A glutamate sitting just past the end of a strand was the landmark of this site on bS16, a protein of the bacterial small ribosomal subunit. The starting binder, an antibody Fv, met that glutamate with an arginine and ran its long CDR-H3 loop along the strand. Nothing was assayed: all structures and effects on binding here were predicted by a model.

Target: MVKIRLKRMGKKRKPFYHVVVADARTARDGKIIDKVGTYDPMTTPSTINIDLEKVTTWIKNGAKPTETAKKLIDIAEKAGK

Starting Fv: VH: QVQLQESGPGLVKPSETLSLTCTVSGGSISSSVSIWGWIRQPPGKGLEWIGSIYYKGRTEYNPSLKSRVTISVDTSKNQFSLKMNSMTAADTAVYYCARIGRTVIIDAYPRTSPRFMYWGQGTLVTVSS VL: QSALTQPPSVSGAPGQRVAISCTGSSANIGAYNSVHWYQQLPRTAPKLLIYGSNERASGVPDRFSGSQSGTSASLVITGLQPEDEADYFCQSYDRSLDALVFGTGTKVTVL

Structure prediction before any mutation:
Amino acid sequence: MVKIRLKRMGKKRKPFYHVVVADARTARDGKIIDKVGTYDPMTTPSTINIDLEKVTTWIKNGAKPTETAKKLIDIAEKAGK
Amino acid sequence: QVQLQESGPGLVKPSETLSLTCTVSGGSISSSVSIWGWIRQPPGKGLEWIGSIYYKGRTEYNPSLKSRVTISVDTSKNQFSLKMNSMTAADTAVYYCARIGRTVIIDAYPRTSPRFMYWGQGTLVTVSS
Amino acid sequence: QSALTQPPSVSGAPGQRVAISCTGSSANIGAYNSVHWYQQLPRTAPKLLIYGSNERASGVPDRFSGSQSGTSASLVITGLQPEDEADYFCQSYDRSLDALVFGTGTKVTVL
Repeated sequence: MVKIRLKRMGKKRKPFYHVVVADARTARDGKIIDKVGTYDPMTTPSTINIDLEKVTTWIKNGAKPTETAKKLIDIAEKAGK
Repeated sequence: QVQLQESGPGLVKPSETLSLTCTVSGGSISSSVSIWGWIRQPPGKGLEWIGSIYYKGRTEYNPSLKSRVTISVDTSKNQFSLKMNSMTAADTAVYYCARIGRTVIIDAYPRTSPRFMYWGQGTLVTVSS
Repeated sequence: QSALTQPPSVSGAPGQRVAISCTGSSANIGAYNSVHWYQQLPRTAPKLLIYGSNERASGVPDRFSGSQSGTSASLVITGLQPEDEADYFCQSYDRSLDALVFGTGTKVTVL
């Protein structure tokens, strides 16, 4: 099963996230298949950056977004219309 | 995996209308985020965006060309097309079709950042008497 | 007259580092914080190389990297190889022109 989730990047006290596609069966290793966006909570307002082409293709092919990833994707889909 | 192929005449007379078709394979032209575009490149020169068409038929054109350009889609043939009226020698170029992908960026002001993900091989169109 | 300006050419020996600048304005690079780069080998179609200013397209070697600061962007090639000899174009959107715009192009020559 393939998931779309947030992977924390950046340094201590300066969180920055990649939105990634990863195989849930090997979640222990944290390896990623693809990067589809970023989320920067440290900007005012927060910065959401989503590659709609990649995300839509992965979901169509069976990838399941986590709750947090889904919220970011839904916001991007609304705004990109 | 998506592939694009331009087709149409290589020679057009001055003042006539150019008509090109792009055939898409390896994917549906009607997918919900699909944007398709035309770009041209005069020999030895740079790239110029002509226009784009959204899967629902909405179009965007380069304002410098808008008065004489029409882009359309034929979903039954998985094709999109370019018509350009009133061709002149200055319109001699290689014409490319492309799949356009976009990134949505949301901070204070939502915006999109389009990119040309997959390109056809290009077709030379010469405007000559 | 071009919204995005690049040097006409850059050169380097094999193994060297070359950098290609893309100079824009607040109407394009400064407004969108996103620049894309294309490689065009001789007599071929352009190919997406870098997108989102710093993301490599599928299959692009890690010796290619991109960055952006303010109204300008840069493409860097480290470990320059003969097959990197090509034209390189940056691309953004320009709000004042209401158009997708490409840079003027840079020919990379490998000595």

H: and L: mark heavy- and light-chain residues, and target residues have no prefix. Numbering is sequential along each chain, not Kabat or IMGT.

At the start, H:R102, H:V104 and H:I106 made backbone-to-backbone hydrogen bonds with L52, I50 and I48, respectively. H:R99 formed a salt bridge with the landmark, E53, and H:R115 formed another with D51. Each mutant was built on, and compared with, the best design so far: the template.

With H:V33→I in CDR-H1 and H:R99→G in CDR-H3 engineered in, the target was predicted to find the Fv a far looser partner. The valine had rested against T56 while the arginine paired with E53, and the mutant could not be placed reliably. Glycine cannot make that salt bridge, a plausible cost, though the bulkier isoleucine may also have contributed. The starting design remained the template.

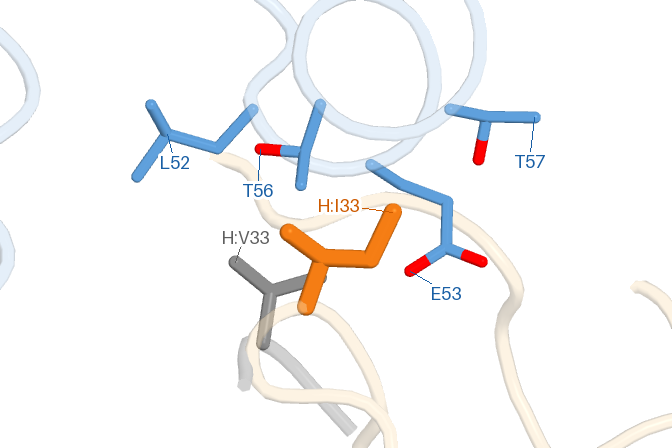
H:V33→I laid onto the template's pose near L52, E53, T56 and T57, with the old side chain gray, the new one orange and target residues blue. Dashes in these pictures mark polar contacts in a single prediction; only those that persist from model to model count as bonds in the text.

H:I106→V was evaluated for its effect on binding, and the computed call was strongly favorable. Isoleucine had touched I75, A76 and A79 on a target helix. Valine kept I75 and the backbone bond to I48, while H:V104 gained a contact with G80. Being one carbon smaller may have let the loop settle more comfortably against strand and helix. This mutant became the template.

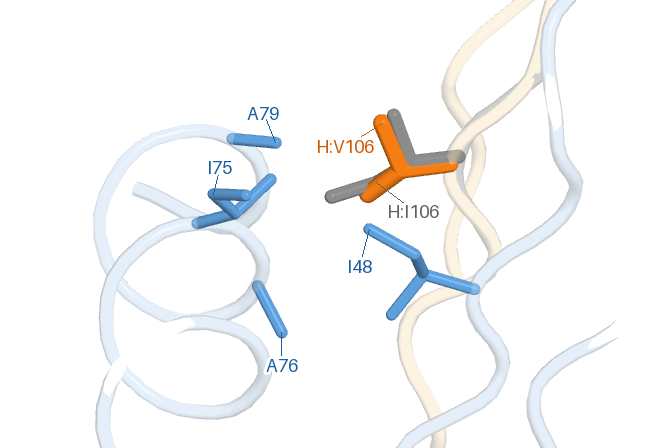
H:I106→V beside I48, I75, A76 and A79.

The predicted outcome of H:K56→D with H:I105→S was a large loss of target engagement. The CDR-H2 lysine had made no lasting contact, and the isoleucine had only grazed T47, I48 and N49. No dependable pose emerged, and those sparse contacts did not explain the loss. Both mutations were dropped.

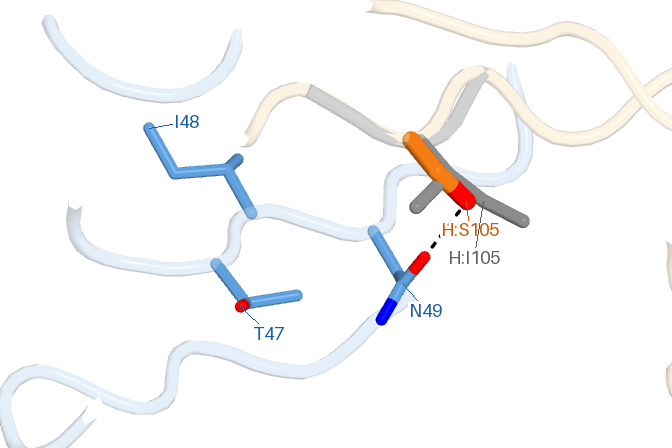
H:I105→S from the double mutant, with T47, I48 and N49.

Per the model, H:I105→S alone probably impaired recognition severely, again leaving the pose uncertain. The serine was therefore enough to do damage without H:K56→D. Since isoleucine had merely brushed the target's strand, its value may have lain in shaping the loop: β-branched residues favor the extended backbone that strand pairing needs. The template stood.

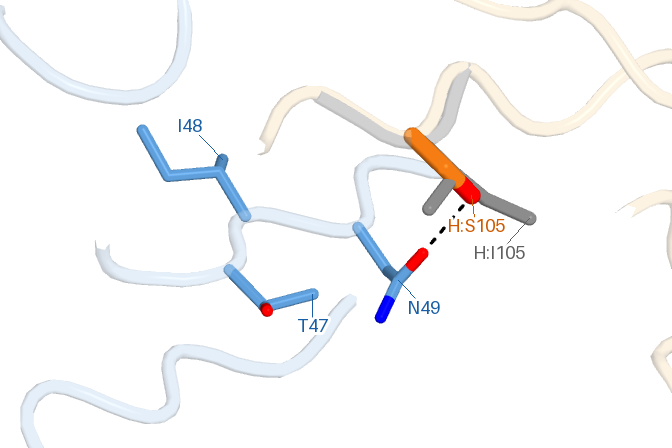
H:I105→S alone, opposite T47, I48 and N49.

Given H:V106→I and H:D107→Y, the Fv was expected to be a much looser partner. The template's valine had bonded to I48 and touched I75, and its aspartate had leaned on T47, but the mutant had no trustworthy placement. Restoring isoleucine presumably undid the earlier gain, while the tyrosine's share could not be separated. Neither was kept.

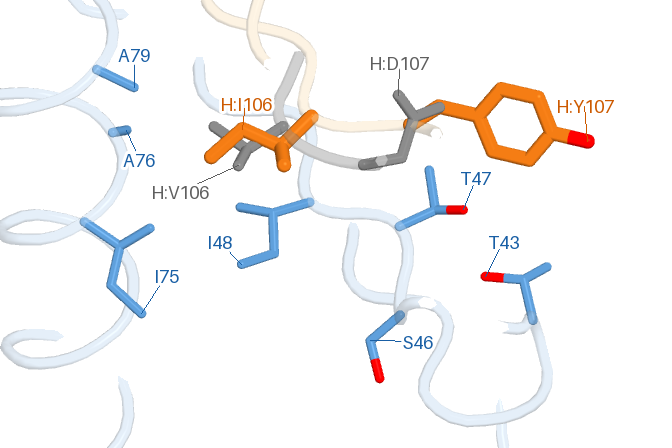
H:V106→I and H:D107→Y among T43, S46, T47, I48, I75, A76 and A79.

When H:D107→S and H:P110→I were evaluated together, the call on predicted binding was favorable. Aspartate had simply rested on T47, whereas serine kept that contact and added hydrogen bonds to T47 and the backbone of P45. Isoleucine lay against A79, as proline had. A small hydroxyl seemed well suited to this polar spot, although replacing a rigid proline could also have helped. Both mutations entered the template.

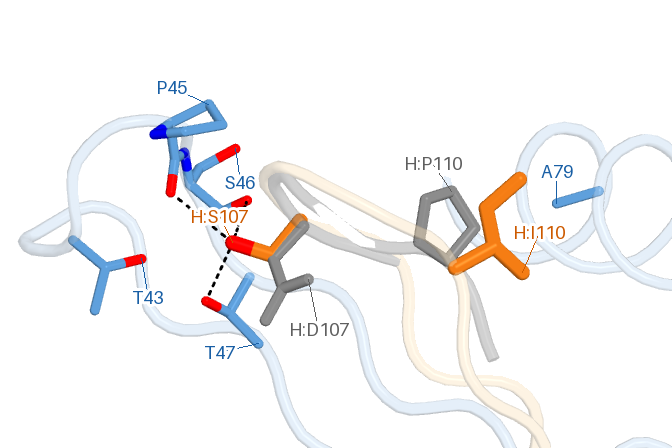
H:D107→S and H:P110→I with T43, P45, S46, T47 and A79.

For modelled engagement of the target, the outcome of H:M117→K was a heavy loss. Methionine, near the base of CDR-H3, had lain against E53. Lysine made a salt bridge there, but the backbone bond between H:R102 and L52 disappeared. E53 already had a partner in H:R99, so a second one perhaps added little while disturbing the loop. Methionine stayed.

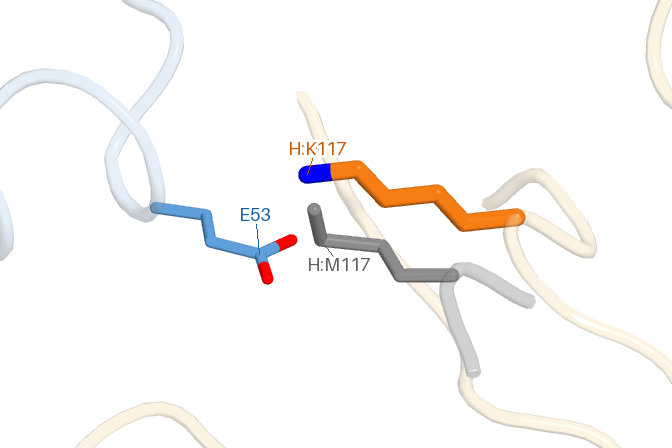
H:M117→K next to E53.

According to the model, H:T103→Y probably weakened recognition a great deal. Threonine had contacted I50 and D51. Tyrosine kept D51 but traded I50 for packing and a hydrogen bond with N49, and H:R102 gained packing against L52. The new contacts apparently did not make up for replacing a compact, β-branched residue within the paired strand. The template was unchanged.

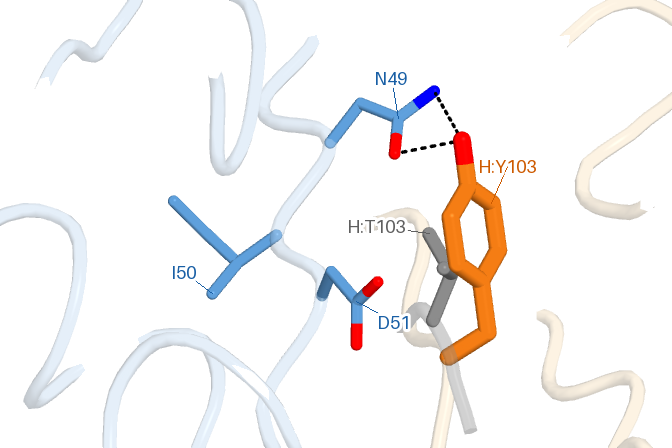
H:T103→Y alongside N49, I50 and D51.

Once H:R58→W and H:V104→F were built in, the target was predicted to find the binder a far looser partner. The CDR-H2 arginine had only skimmed G80 and K81, while the valine had bonded to I50 and nestled among L52, A76 and G80. The mutant's pose was unresolved. Crowding by phenylalanine seemed likely, though tryptophan could not be cleared, and both were discarded.

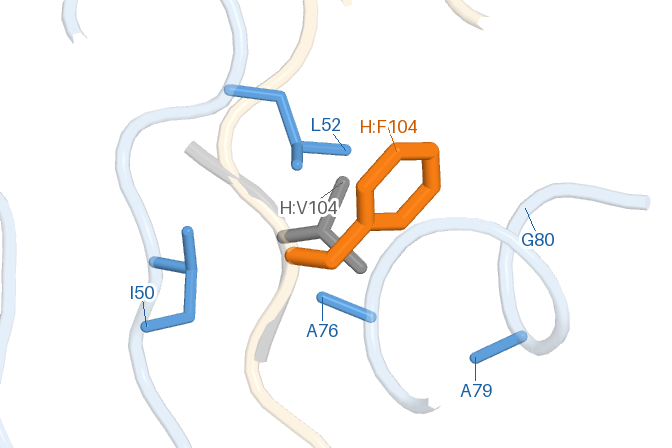
H:V104→F amid I50, L52, A76, A79 and G80.

H:T103→P with H:V104→F was assessed for binding, and the computed call was strongly unfavorable. The original pair had gripped the stretch from I50 to L52, but no convincing complex was found for the mutant. Proline lacks a backbone NH and tends to break strands. Phenylalanine had now appeared in two poor mutants, which suggested a steric problem without isolating one. The template held.

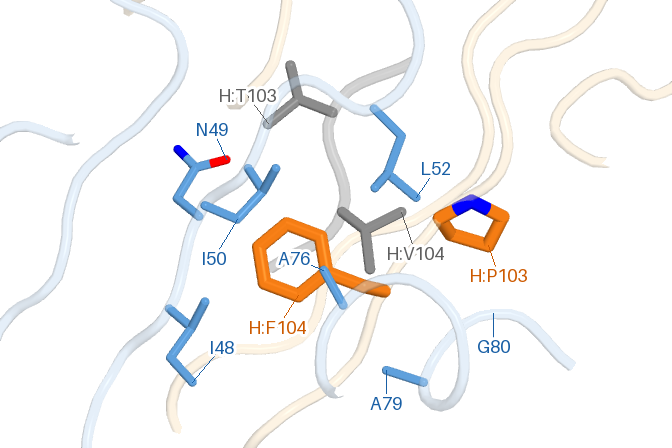
H:T103→P and H:V104→F with I48, N49, I50, L52, A76, A79 and G80.

The outcome of H:G101→R was a steep loss in predicted engagement. Glycine had made only glancing contact with E53, and the mutant could not be positioned with confidence. An arginine near an acid looks attractive, but the loop may have needed glycine's small size or backbone freedom as it approached the strand. Glycine was retained.

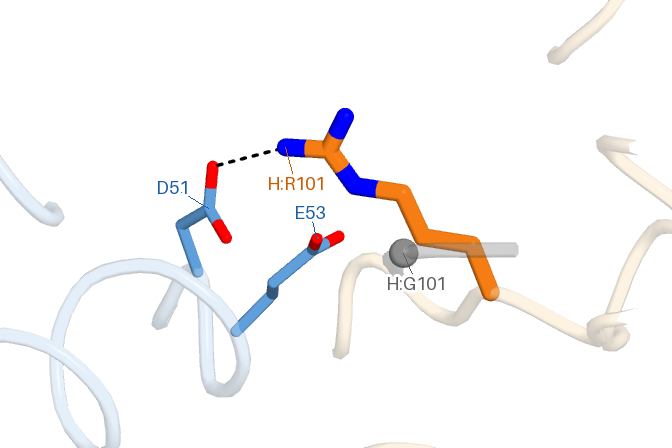
H:G101→R near D51 and E53.

Per the model, H:A108→I probably impaired recognition. Alanine and isoleucine both sat against P45, so the contacts offered no clear explanation. The extra bulk found no new partner on this target loop, and the template kept alanine.

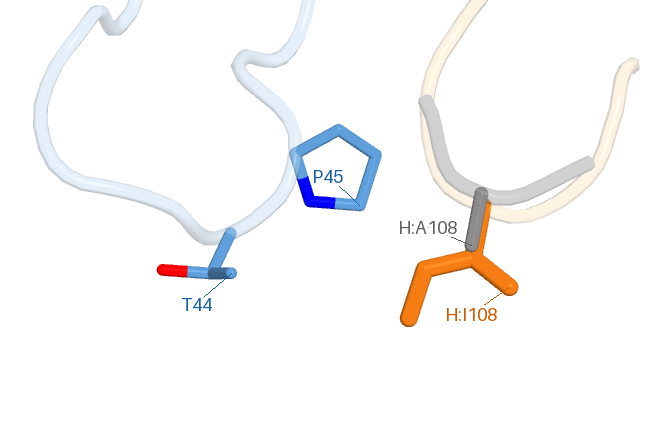
H:A108→I beside T44 and P45.

Engineering in H:A108→F and H:I110→R was expected to give the target a much looser partner. Alanine had touched P45 and isoleucine A79, whereas the mutant yielded no reliable pose. A large ring at the first spot or a charge at the second could each have spoiled a small nonpolar contact. Neither was carried forward.

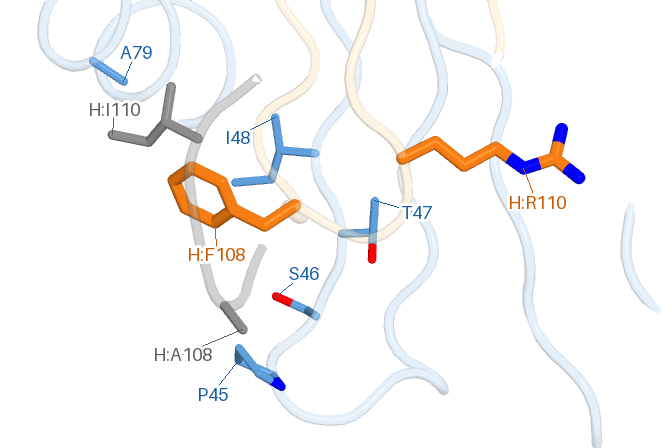
H:A108→F and H:I110→R laid onto the template's pose, with P45, S46, T47, I48 and A79.

H:R99→A and H:M117→F were evaluated as a pair, and the call on modelled binding was unfavorable. Both original residues had engaged E53, by salt bridge and packing respectively, and neither replacement held a steady target contact. H:T103 also let go of I50 and D51, although H:V33 picked up L52. Losing the hold on E53 was a likely cost, but neither mutation could be singled out. The template stayed.

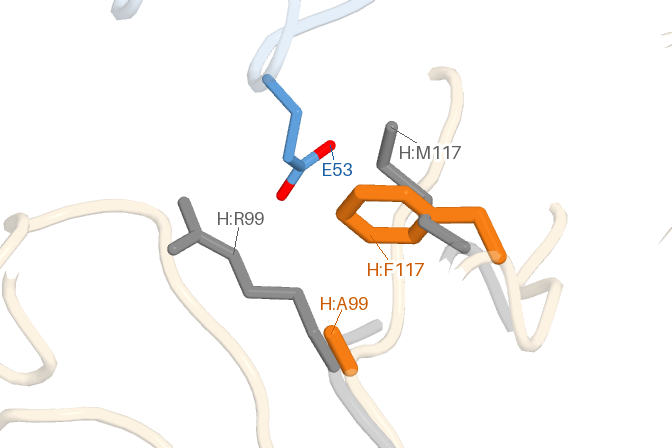
H:R99→A and H:M117→F around E53.

The outcome of H:R102→L for predicted engagement was an improvement. Arginine had touched G80 and hydrogen-bonded to its backbone. Leucine kept only the main-chain bond to L52, and H:T103 lost its contact with I50. The contacts did not explain the gain, but they suggested that arginine's reach to G80 was dispensable. The mutation was kept.

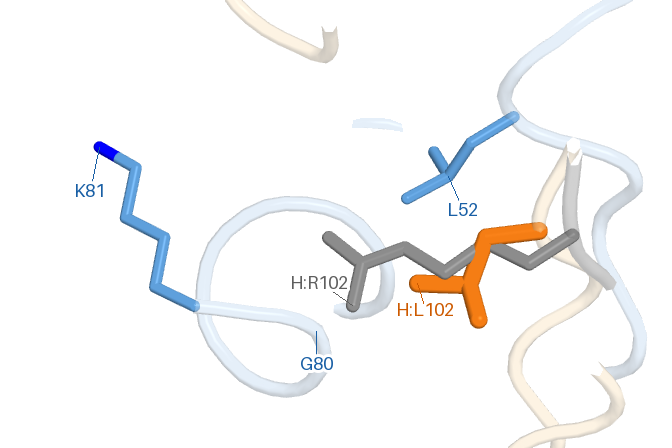
H:R102→L with L52, G80 and K81.

That mutant was the best design overall. It carried H:R102→L, H:I106→V, H:D107→S and H:P110→I, all in CDR-H3, had a confidently modelled interface, and was predicted to bind far better than the start.

Final Fv: VH: QVQLQESGPGLVKPSETLSLTCTVSGGSISSSVSIWGWIRQPPGKGLEWIGSIYYKGRTEYNPSLKSRVTISVDTSKNQFSLKMNSMTAADTAVYYCARIGLTVIVSAYIRTSPRFMYWGQGTLVTVSS VL: QSALTQPPSVSGAPGQRVAISCTGSSANIGAYNSVHWYQQLPRTAPKLLIYGSNERASGVPDRFSGSQSGTSASLVITGLQPEDEADYFCQSYDRSLDALVFGTGTKVTVL

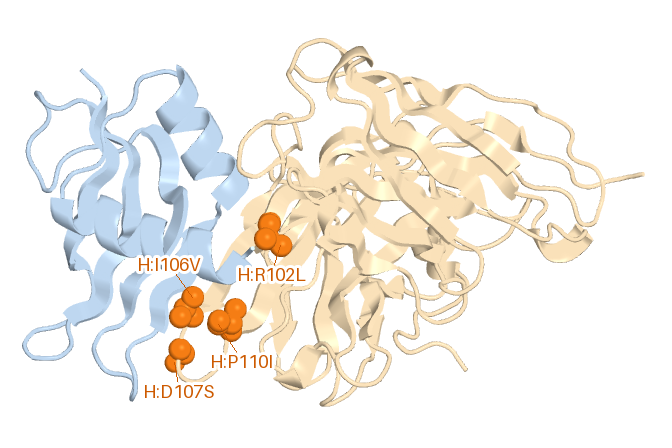
The whole final complex, with the target pale blue, the binder pale orange and side chains that differ from the start as orange spheres.

What the predictions favored against bS16 was an extended loop pairing its backbone with I48, I50 and L52 through H:V106, H:V104 and H:L102. Compact, β-branched side chains suited the middle of that stretch, with the two valines facing the helix from I75 to G80, and H:T103 and H:I105 lying over D51 and N49. Farther along, they favored a small hydrogen-bonding H:S107 by P45, S46 and T47 together with a nonpolar H:I110 on A79, and a small H:A108 on P45. Around this core, the best design kept H:R99 and H:M117 on E53, H:R115 on D51, H:V33 on T56 and L:Y51 on K54.

The predictions argued against aromatic rings in the paired strand, serine in place of H:I105, extra bulk at H:V106 or H:A108, and stripping E53 of its partners. They also disfavored new positive charges at H:G101 or H:M117, even where one formed a salt bridge.